Q: A tyrosine sits on a strand of the target, an acyl-CoA hydrolase from Bacillota, with a helix nearby. How does this 68-residue minibinder meet that site?

Target sequence: MTFRKPSKNYETKMRIRMSSKDVFYGGGVVNGSRSIRLMGDVAERLMIMTEGNEGKCIEYEMIRLYNPIFAGDYLEMVGRIIGEDGSKKKIQCRTFKIATNPKIENQPSAIDVLEEPILCTEFIGTYDSVQ

Starting binder: MVEFDISRVKFLGDAMIAEKYKDGEKVTIKVFRDSSGKLRVKVNGEERELEDRAFDFLLNLAKDHLFR

Backbone model:
Amino acid sequence: MTFRKPSKNYETKMRIRMSSKDVFYGGGVVNGSRSIRLMGDVAERLMIMTEGNEGKCIEYEMIRLYNPIFAGDYLEMVGRIIGEDGSKKKIQCRTFKIATNPKIENQPSAIDVLEEPILCTEFIGTYDSVQ
Amino acid sequence: MVEFDISRVKFLGDAMIAEKYKDGEKVTIKVFRDSSGKLRVKVNGEERELEDRAFDFLLNLAKDHLFR
């Protein structure tokens, strides 16, 4: 595959709050694969915008988990097309924590809005509109 | 900061093949579905038990891609 720079800057994002239903292990920790799935939804939106269908991820050239995600975290997933090769798009997606539960005993609904978003997860994947 | 870093994942038939580097050496992890539909894991060709947290992540990733 030989990816060229896209002719236009395609970017999209999604915001979501992690609920207790997103916890896979107990202790409040969300499995990192959940954020990969959510970033996949962002990548599929980019595919719809450019190819007319959600496509399918055929490979990742990088997946990184930098920081844990907990129930009560507010996340922003940002995706952008960084390369094109016919029916294939190389897409970078990143998940940021933009607000979180401070875990203060007796204040379970407290929320800290972060001055600087925390990068939690990232991938670079190839999506193909032709299965 | 503790990272989980995968340098490549490919989906081939009923298998997911992930590559990572540990101390400069490539580790190949294959997640595949056996004839009964159960997911299994091989590390550098050797079958491994499904108890490591890193395998939990890869198992979930494989389920999301191989069964959709």
């Amino acid at each position: 595959m030989t990816f060229r720079k896209p002719s236009k800057n395609y970017e999209t994002k999604m915001r979501i709050r992690m609920s207790s239903k997103d916890v896979f292990y107990g202790g409040g920790v969300v499995n990192g694969s959940r954020s990969i799935r959510l970033m996949g939804d962002v990548a599929e939106r980019l595919m719809i915008m450019t190819e007319g269908n959600e496509g399918k991820c055929i490979e990742y050239e990088m997946i990184r988990l930098y920081n844990p995600i907990f129930a009560g975290d507010y996340l922003e997933m940002v995706g952008r097309i960084i390369g094109e090769d016919g029916s294939k798009k190389k897409i970078q997606c990143r998940t940021f924590k933009i607000a979180t539960n401070p875990k203060i005993e007796n204040q379970p609904s407290a929320i800290d809005v972060l001055e600087e978003p925390i990068l939690c997860t990232e991938f670079i994947g190839t999506y193909d509109s032709v299965q | 900061m503790v990272e989980f870093d995968i340098s490549r994942v490919k989906f081939l038939g009923d298998a997911m093949i992930a590559e990572k580097y540990k101390d400069g050496e490539k580790v190949t992890i294959k997640v595949f579905r056996d004839s009964s539909g159960k997911l299994r894991v091989k590390v550098n060709g050797e079958e491994r038990e499904l108890e490591d947290r890193a395998f939990d992540f890869l198992l979930n990733l494989a389920k999301d891609h191989l069964f959709r």

A: The binder's first strand pairs with the target strand carrying that tyrosine, Y60, while its helix lies against target G32, S33 and I36. All structures and binding effects here are model predictions, not experimental findings. Each variant is compared with the parent, the best design up to that point.

Q: What do the mutations D56A and F57Y do in the binder's helix?

A: D56 grazes target Y25 and N31, and F57 rests against target G32, S33, I36, I63 and L65. The variant is computed to be strongly unfavorable. A56 meets target F24, Y57 loses I63, and binder H65 loses its hydrogen bond to target Y60. The added hydroxyl may suit this largely nonpolar patch poorly, though either mutation could be responsible.

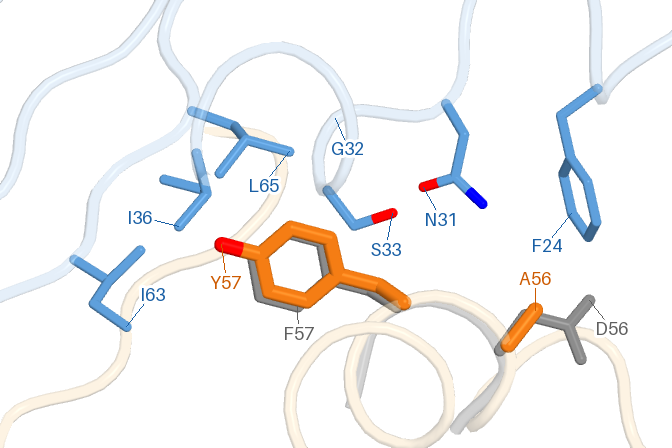
Binder F57Y and D56A near target F24, G32, I36 and I63, with old side chains gray, new ones orange and target residues blue. The close-ups each come from a single predicted structure, whose polar contacts are dashed; a bond that most other predictions lack is treated as absent in the text.

Q: What about I6M and V9I, in the first strand?

A: I6 and V9 form backbone hydrogen bonds with target I63 and Y60, respectively, and V9 also leans on Y60. Together the mutations are computed to be unfavorable. Those contacts survive, but binder N60 loses its hydrogen bond to target S33, perhaps because the new side chains shift the helix.

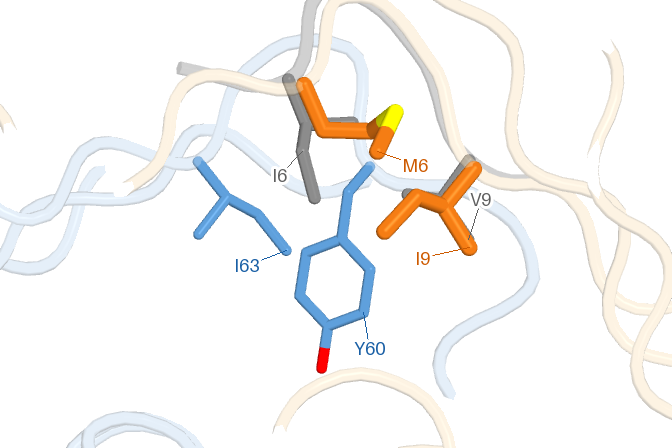
Binder V9I and I6M beside target Y60 and I63.

Q: How do V2P and D56S fare?

A: V2, in the opening loop, brushes target L65 and Y66, while D56 only skims Y25 and N31. This pair is computed to be favorable and becomes the parent. P2 makes no lasting contact here, but S56 hydrogen-bonds to target Y25 and N31. A small hydroxyl probably fits these polar groups better than a carboxylate, although neither mutation is tested alone.

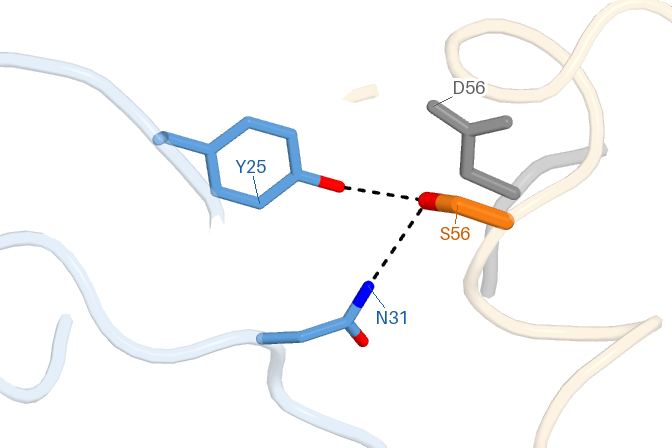
Binder D56S beside target Y25 and N31.

Q: And E3M?

A: E3, early in the first strand, has no stable contact with the target. The mutation is computed to be favorable and is carried forward. M3 makes a backbone hydrogen bond with target L65 and lies along L65, Y66, N67 and P68. A flexible, nonpolar side chain likely covers this surface better than a charged one, securing the strand's end.

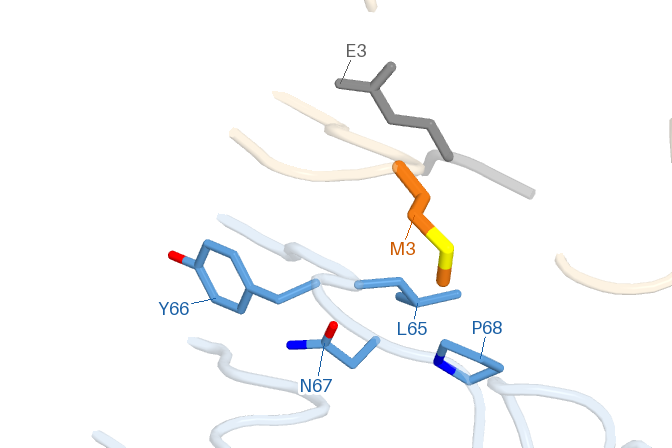
Binder E3M beside target L65, Y66, N67 and P68.

Q: What happens with M1F and V9S?

A: Terminal M1 grazes target Y66, and V9 sits against Y60. The effect is computed to be very unfavorable. F1 still only grazes Y66, S9 keeps valine's contacts, and binder M3 slips off the side chain of target L65. Serine may offer the Y60 ring too little nonpolar surface, but the contacts hardly explain so large a drop.

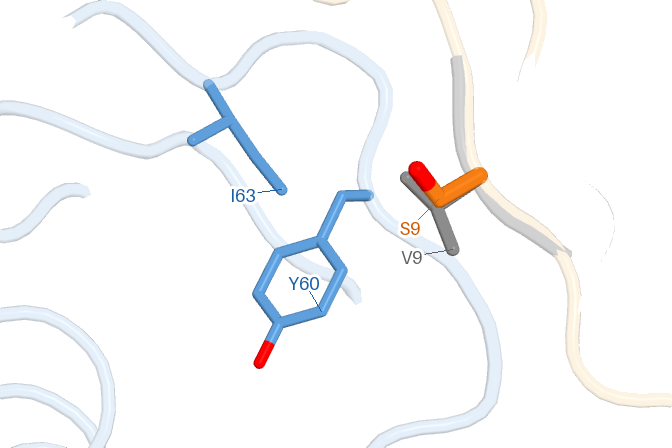
Binder V9S near target Y60 and I63.

Q: What of L61Y with R68F?

A: Binder L61, in the helix, touches target Y60, and terminal R68 forms a salt bridge with target E44. This combination is computed to be markedly unfavorable. Y61 reaches I36 and hydrogen-bonds to Y60, but the salt bridge disappears, as do the bonds from binder S56 to target N31 and binder N60 to target S33. The larger ring may displace the helix, and the lost charge pair may add to the cost.

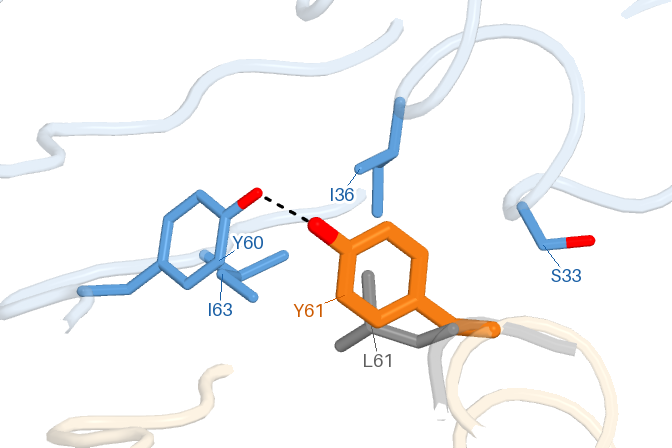
Binder L61Y among target S33, I36, Y60 and I63.

Q: Does lengthening two acidic side chains, D5E and D64E, matter?

A: D5, on the strand, makes a salt bridge with target R64, while D64, on the helix, skims target R37. The change is computed to be neutral, so the parent stays. E5 keeps the bridge and E64 settles against R37, suggesting that either length serves.

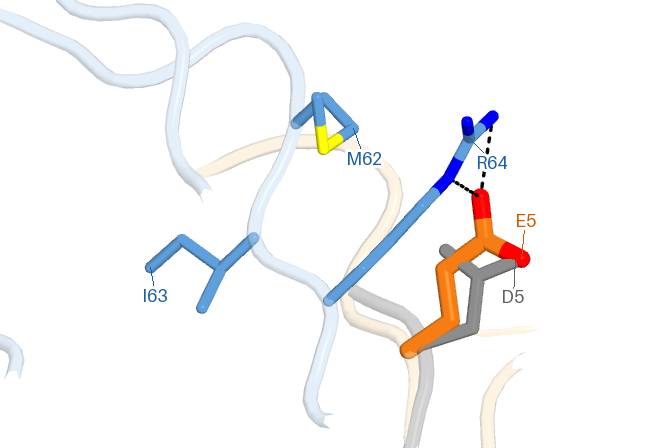
Binder D5E beside target M62, I63 and R64.

Q: How about I6L and F57W?

A: I6 pairs with the backbone of target I63, and F57 spans the patch from G32 to L65. The variant is computed to be unfavorable. L6 adds side-chain contact with I63, but W57 loses target G32 and L65, and binder M3 also comes off the L65 side chain. Tryptophan may be too bulky to sit as phenylalanine does.

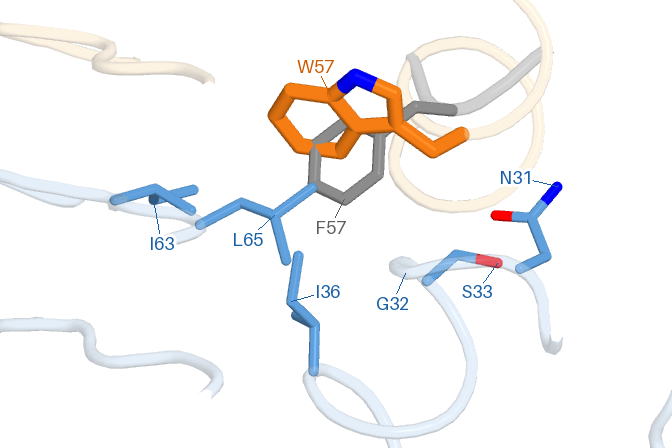
Binder F57W near target G32, S33, I36, I63 and L65.

Q: What does F57H do alone?

A: F57 covers target G32, S33, I36, I63 and L65. Replacing it is computed to be unfavorable. H57 hydrogen-bonds to target N31 and the G32 backbone, yet gives up I36 and I63. The new polar bonds apparently cannot repay the lost hydrophobic contact.

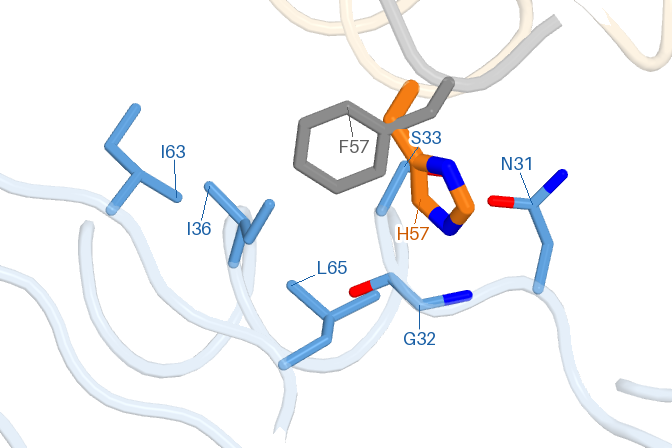
Binder F57H near target N31, G32, I36 and I63.

Q: And P2L with V9Y?

A: In the parent, P2 now rests on target R64 and Y66, and V9 on Y60. The pair is computed to be strongly unfavorable. L2 keeps proline's contacts and Y9 reaches target I63, but binder I6 loses its backbone bond to that residue. The large ring may pry the paired strands apart.

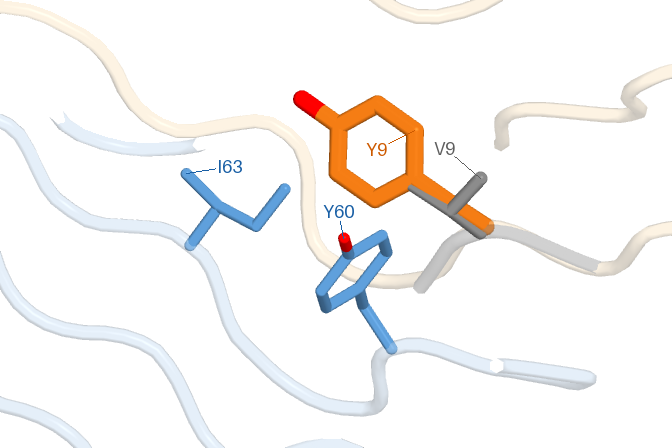
Binder V9Y beside target Y60 and I63.

Q: What is the effect of S7N?

A: S7, in the first strand, only brushes target E61 and M62. Asparagine is computed to make little difference and is not kept. Its contact is just as faint, which suggests a peripheral position.

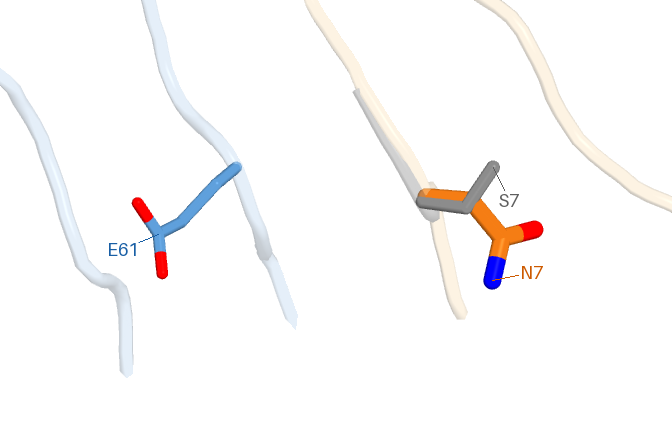
Binder S7N near target E61.

Q: What about M1S and K20Y?

A: M1 skims target Y66, and K20, on the binder's second strand, has no persistent target contact. This variant is computed to be neutral, leaving the parent in place. Neither new residue engages the target, so both probably lie outside the working interface.

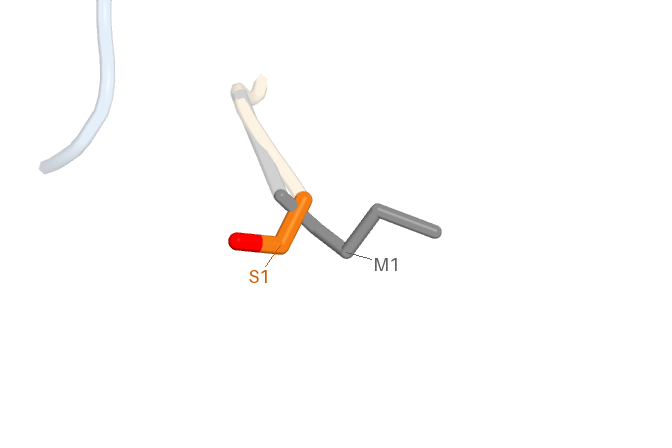
Binder M1S, with no target residue close enough to be drawn.

Q: How do F4I and L61I turn out?

A: F4 lies against target L65 and bonds to its backbone, while L61 touches target Y60. The mutations are computed to be favorable, and both enter the parent. I4 keeps the L65 contacts, and I61 moves from Y60 to target I36. Binder N60 draws closer to target S33, though F57 loses L65. Isoleucine's preference for strands and a better-seated helix could each contribute.

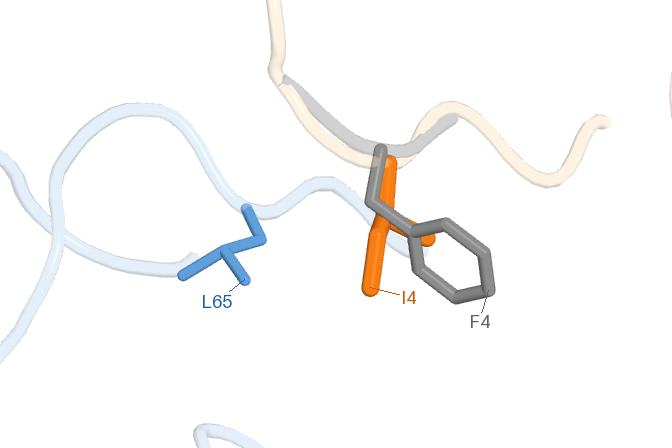
Binder F4I beside target L65.

Q: What about two histidines, M3H and N60H?

A: M3 stretches along target L65, Y66 and N67, and N60 hydrogen-bonds to target S33. The outcome is computed to be unfavorable. H3 retains only its backbone bond, while H60 touches target F24 and S33 without a hydrogen bond. Losing methionine's coverage is a plausible cause, given its earlier benefit.

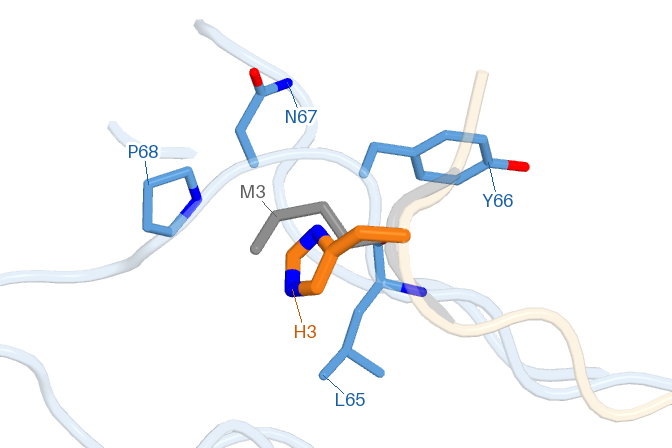
Binder M3H near target L65, Y66, N67 and P68.

Q: And F57V with R68K?

A: F57 contacts target G32, S33, I36 and I63, while R68 forms salt bridges with target E44 and E54, close to the like-charged R37. Swapping both is computed to be unfavorable. V57 reaches only S33, and K68 loses the bridges but stays near R37. Reduced hydrophobic cover and poorer charge pairing may both count.

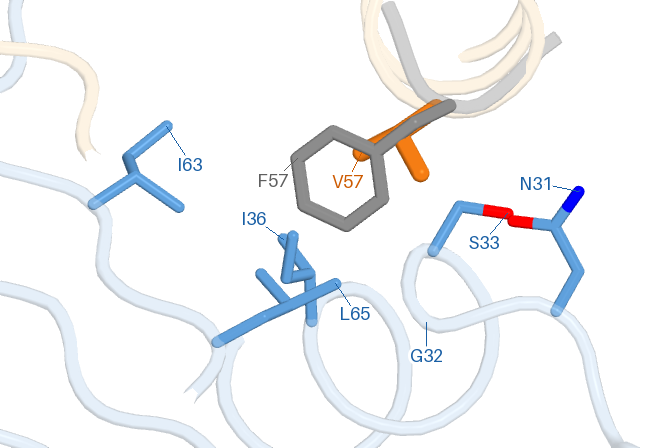
Binder F57V near target G32, S33, I36 and I63.

Q: What does N60G do?

A: Binder N60 both touches and hydrogen-bonds to target S33. Removing its side chain is computed to be neutral, and the parent stands. G60 scarcely meets S33 and binder F11 loses its backbone bond to target I58, but binder I6 and V9 gain contact with target I63. The S33 bond seems dispensable, or is offset by these shifts.

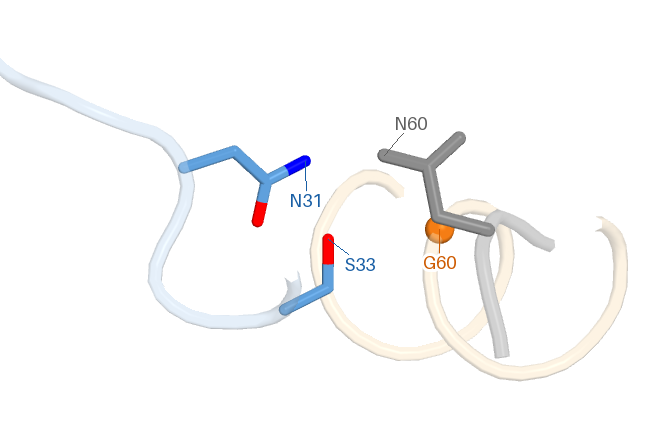
Binder N60G near target N31 and S33.

Q: How does K10R compare?

A: K10, on the first strand, lightly touches target I58 and E59. Arginine is computed to leave things much the same and is not adopted. It also only skims them, forming no salt bridge, and binder F11 loses its backbone bond to I58 at no evident cost.

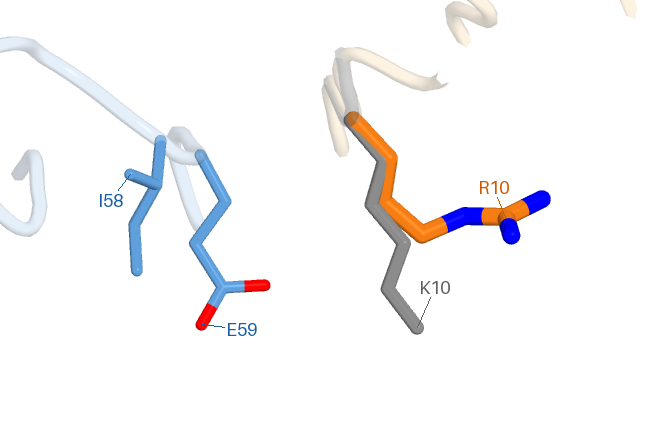
Binder K10R near target I58 and E59.

Q: What happens with R53Q and F57S?

A: R53, in the helix, leans on target Y25, and F57 covers G32, S33, I36 and I63. This variant is computed to be highly unfavorable. Q53 keeps Y25, whereas S57 trades the whole patch for a hydrogen bond to target N31. As with histidine, a polar bond seems a poor substitute for the phenyl ring.

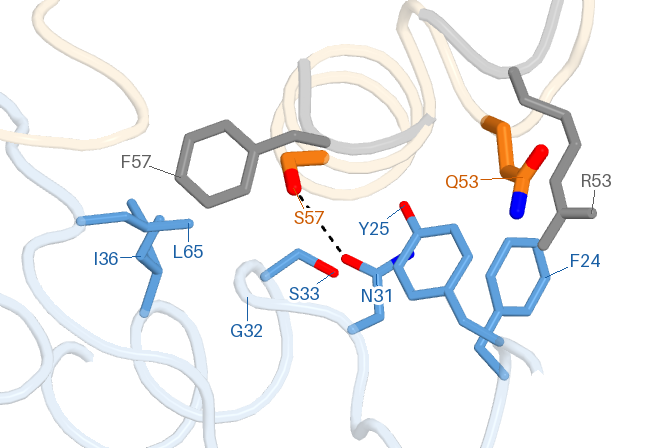
Binder F57S and R53Q near target Y25, N31, G32, S33 and I36.

Q: And H65N?

A: Binder H65, late in the helix, now just brushes target K56 and C57. The mutation is computed to be neutral and is left out. N65 faintly touches those residues and Y60, so the position probably contributes little.

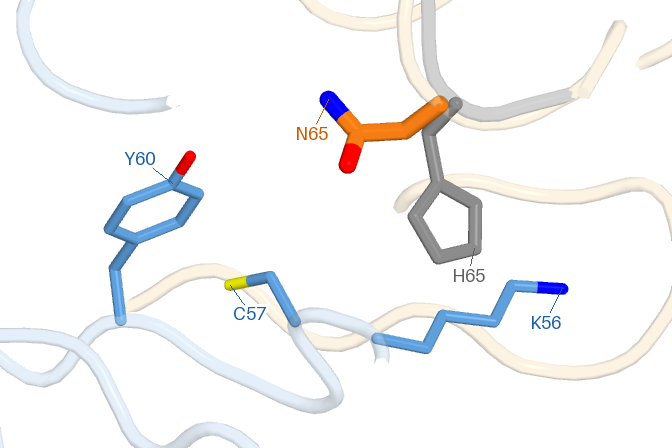
Binder H65N near target K56, C57 and Y60.

Q: Which design is best overall?

A: The one carrying V2P, E3M, F4I, D56S and L61I. It is computed to be far more favorable than the start, with a confidently predicted interface.

Its sequence: MPMIDISRVKFLGDAMIAEKYKDGEKVTIKVFRDSSGKLRVKVNGEERELEDRAFSFLLNIAKDHLFR

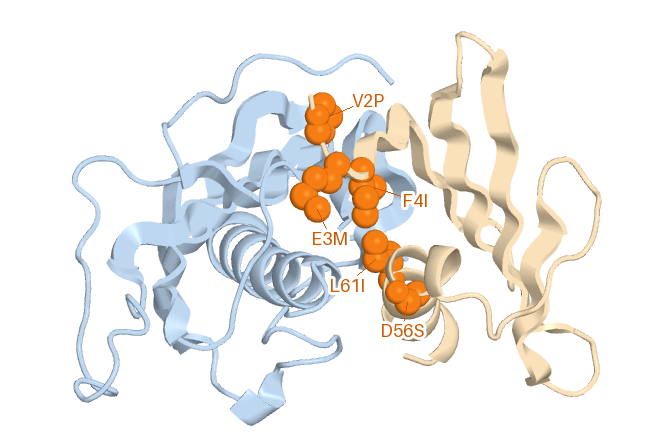
The final complex, with the target pale blue, the binder pale orange and side chains that differ from the start as orange spheres.

Q: What does this target want from a binder?

A: The predictions favor a strand paired with the backbone of target I58, Y60, I63 and L65. Along it, they favor methionine at binder position 3 over target L65 to N67, isoleucine at 4, an acidic residue at 5 facing target R64, and compact valine at 9, with F11 also against target Y60.

On the helix, they favor serine at 56 for target Y25 and N31, phenylalanine at 57 over target G32, S33, I36 and I63, and isoleucine at 61 against I36. Terminal R68 pairs with target E44 and E54. Binder positions 7, 10, 60 and 65 tolerate the single mutations tried.

The predictions disfavor every variant that replaces F57, V9 or R68, and the one with tyrosine at 61, though most of this evidence comes from paired mutations. Above all, they argue against trading hydrophobic contact at position 57 for extra hydrogen bonds.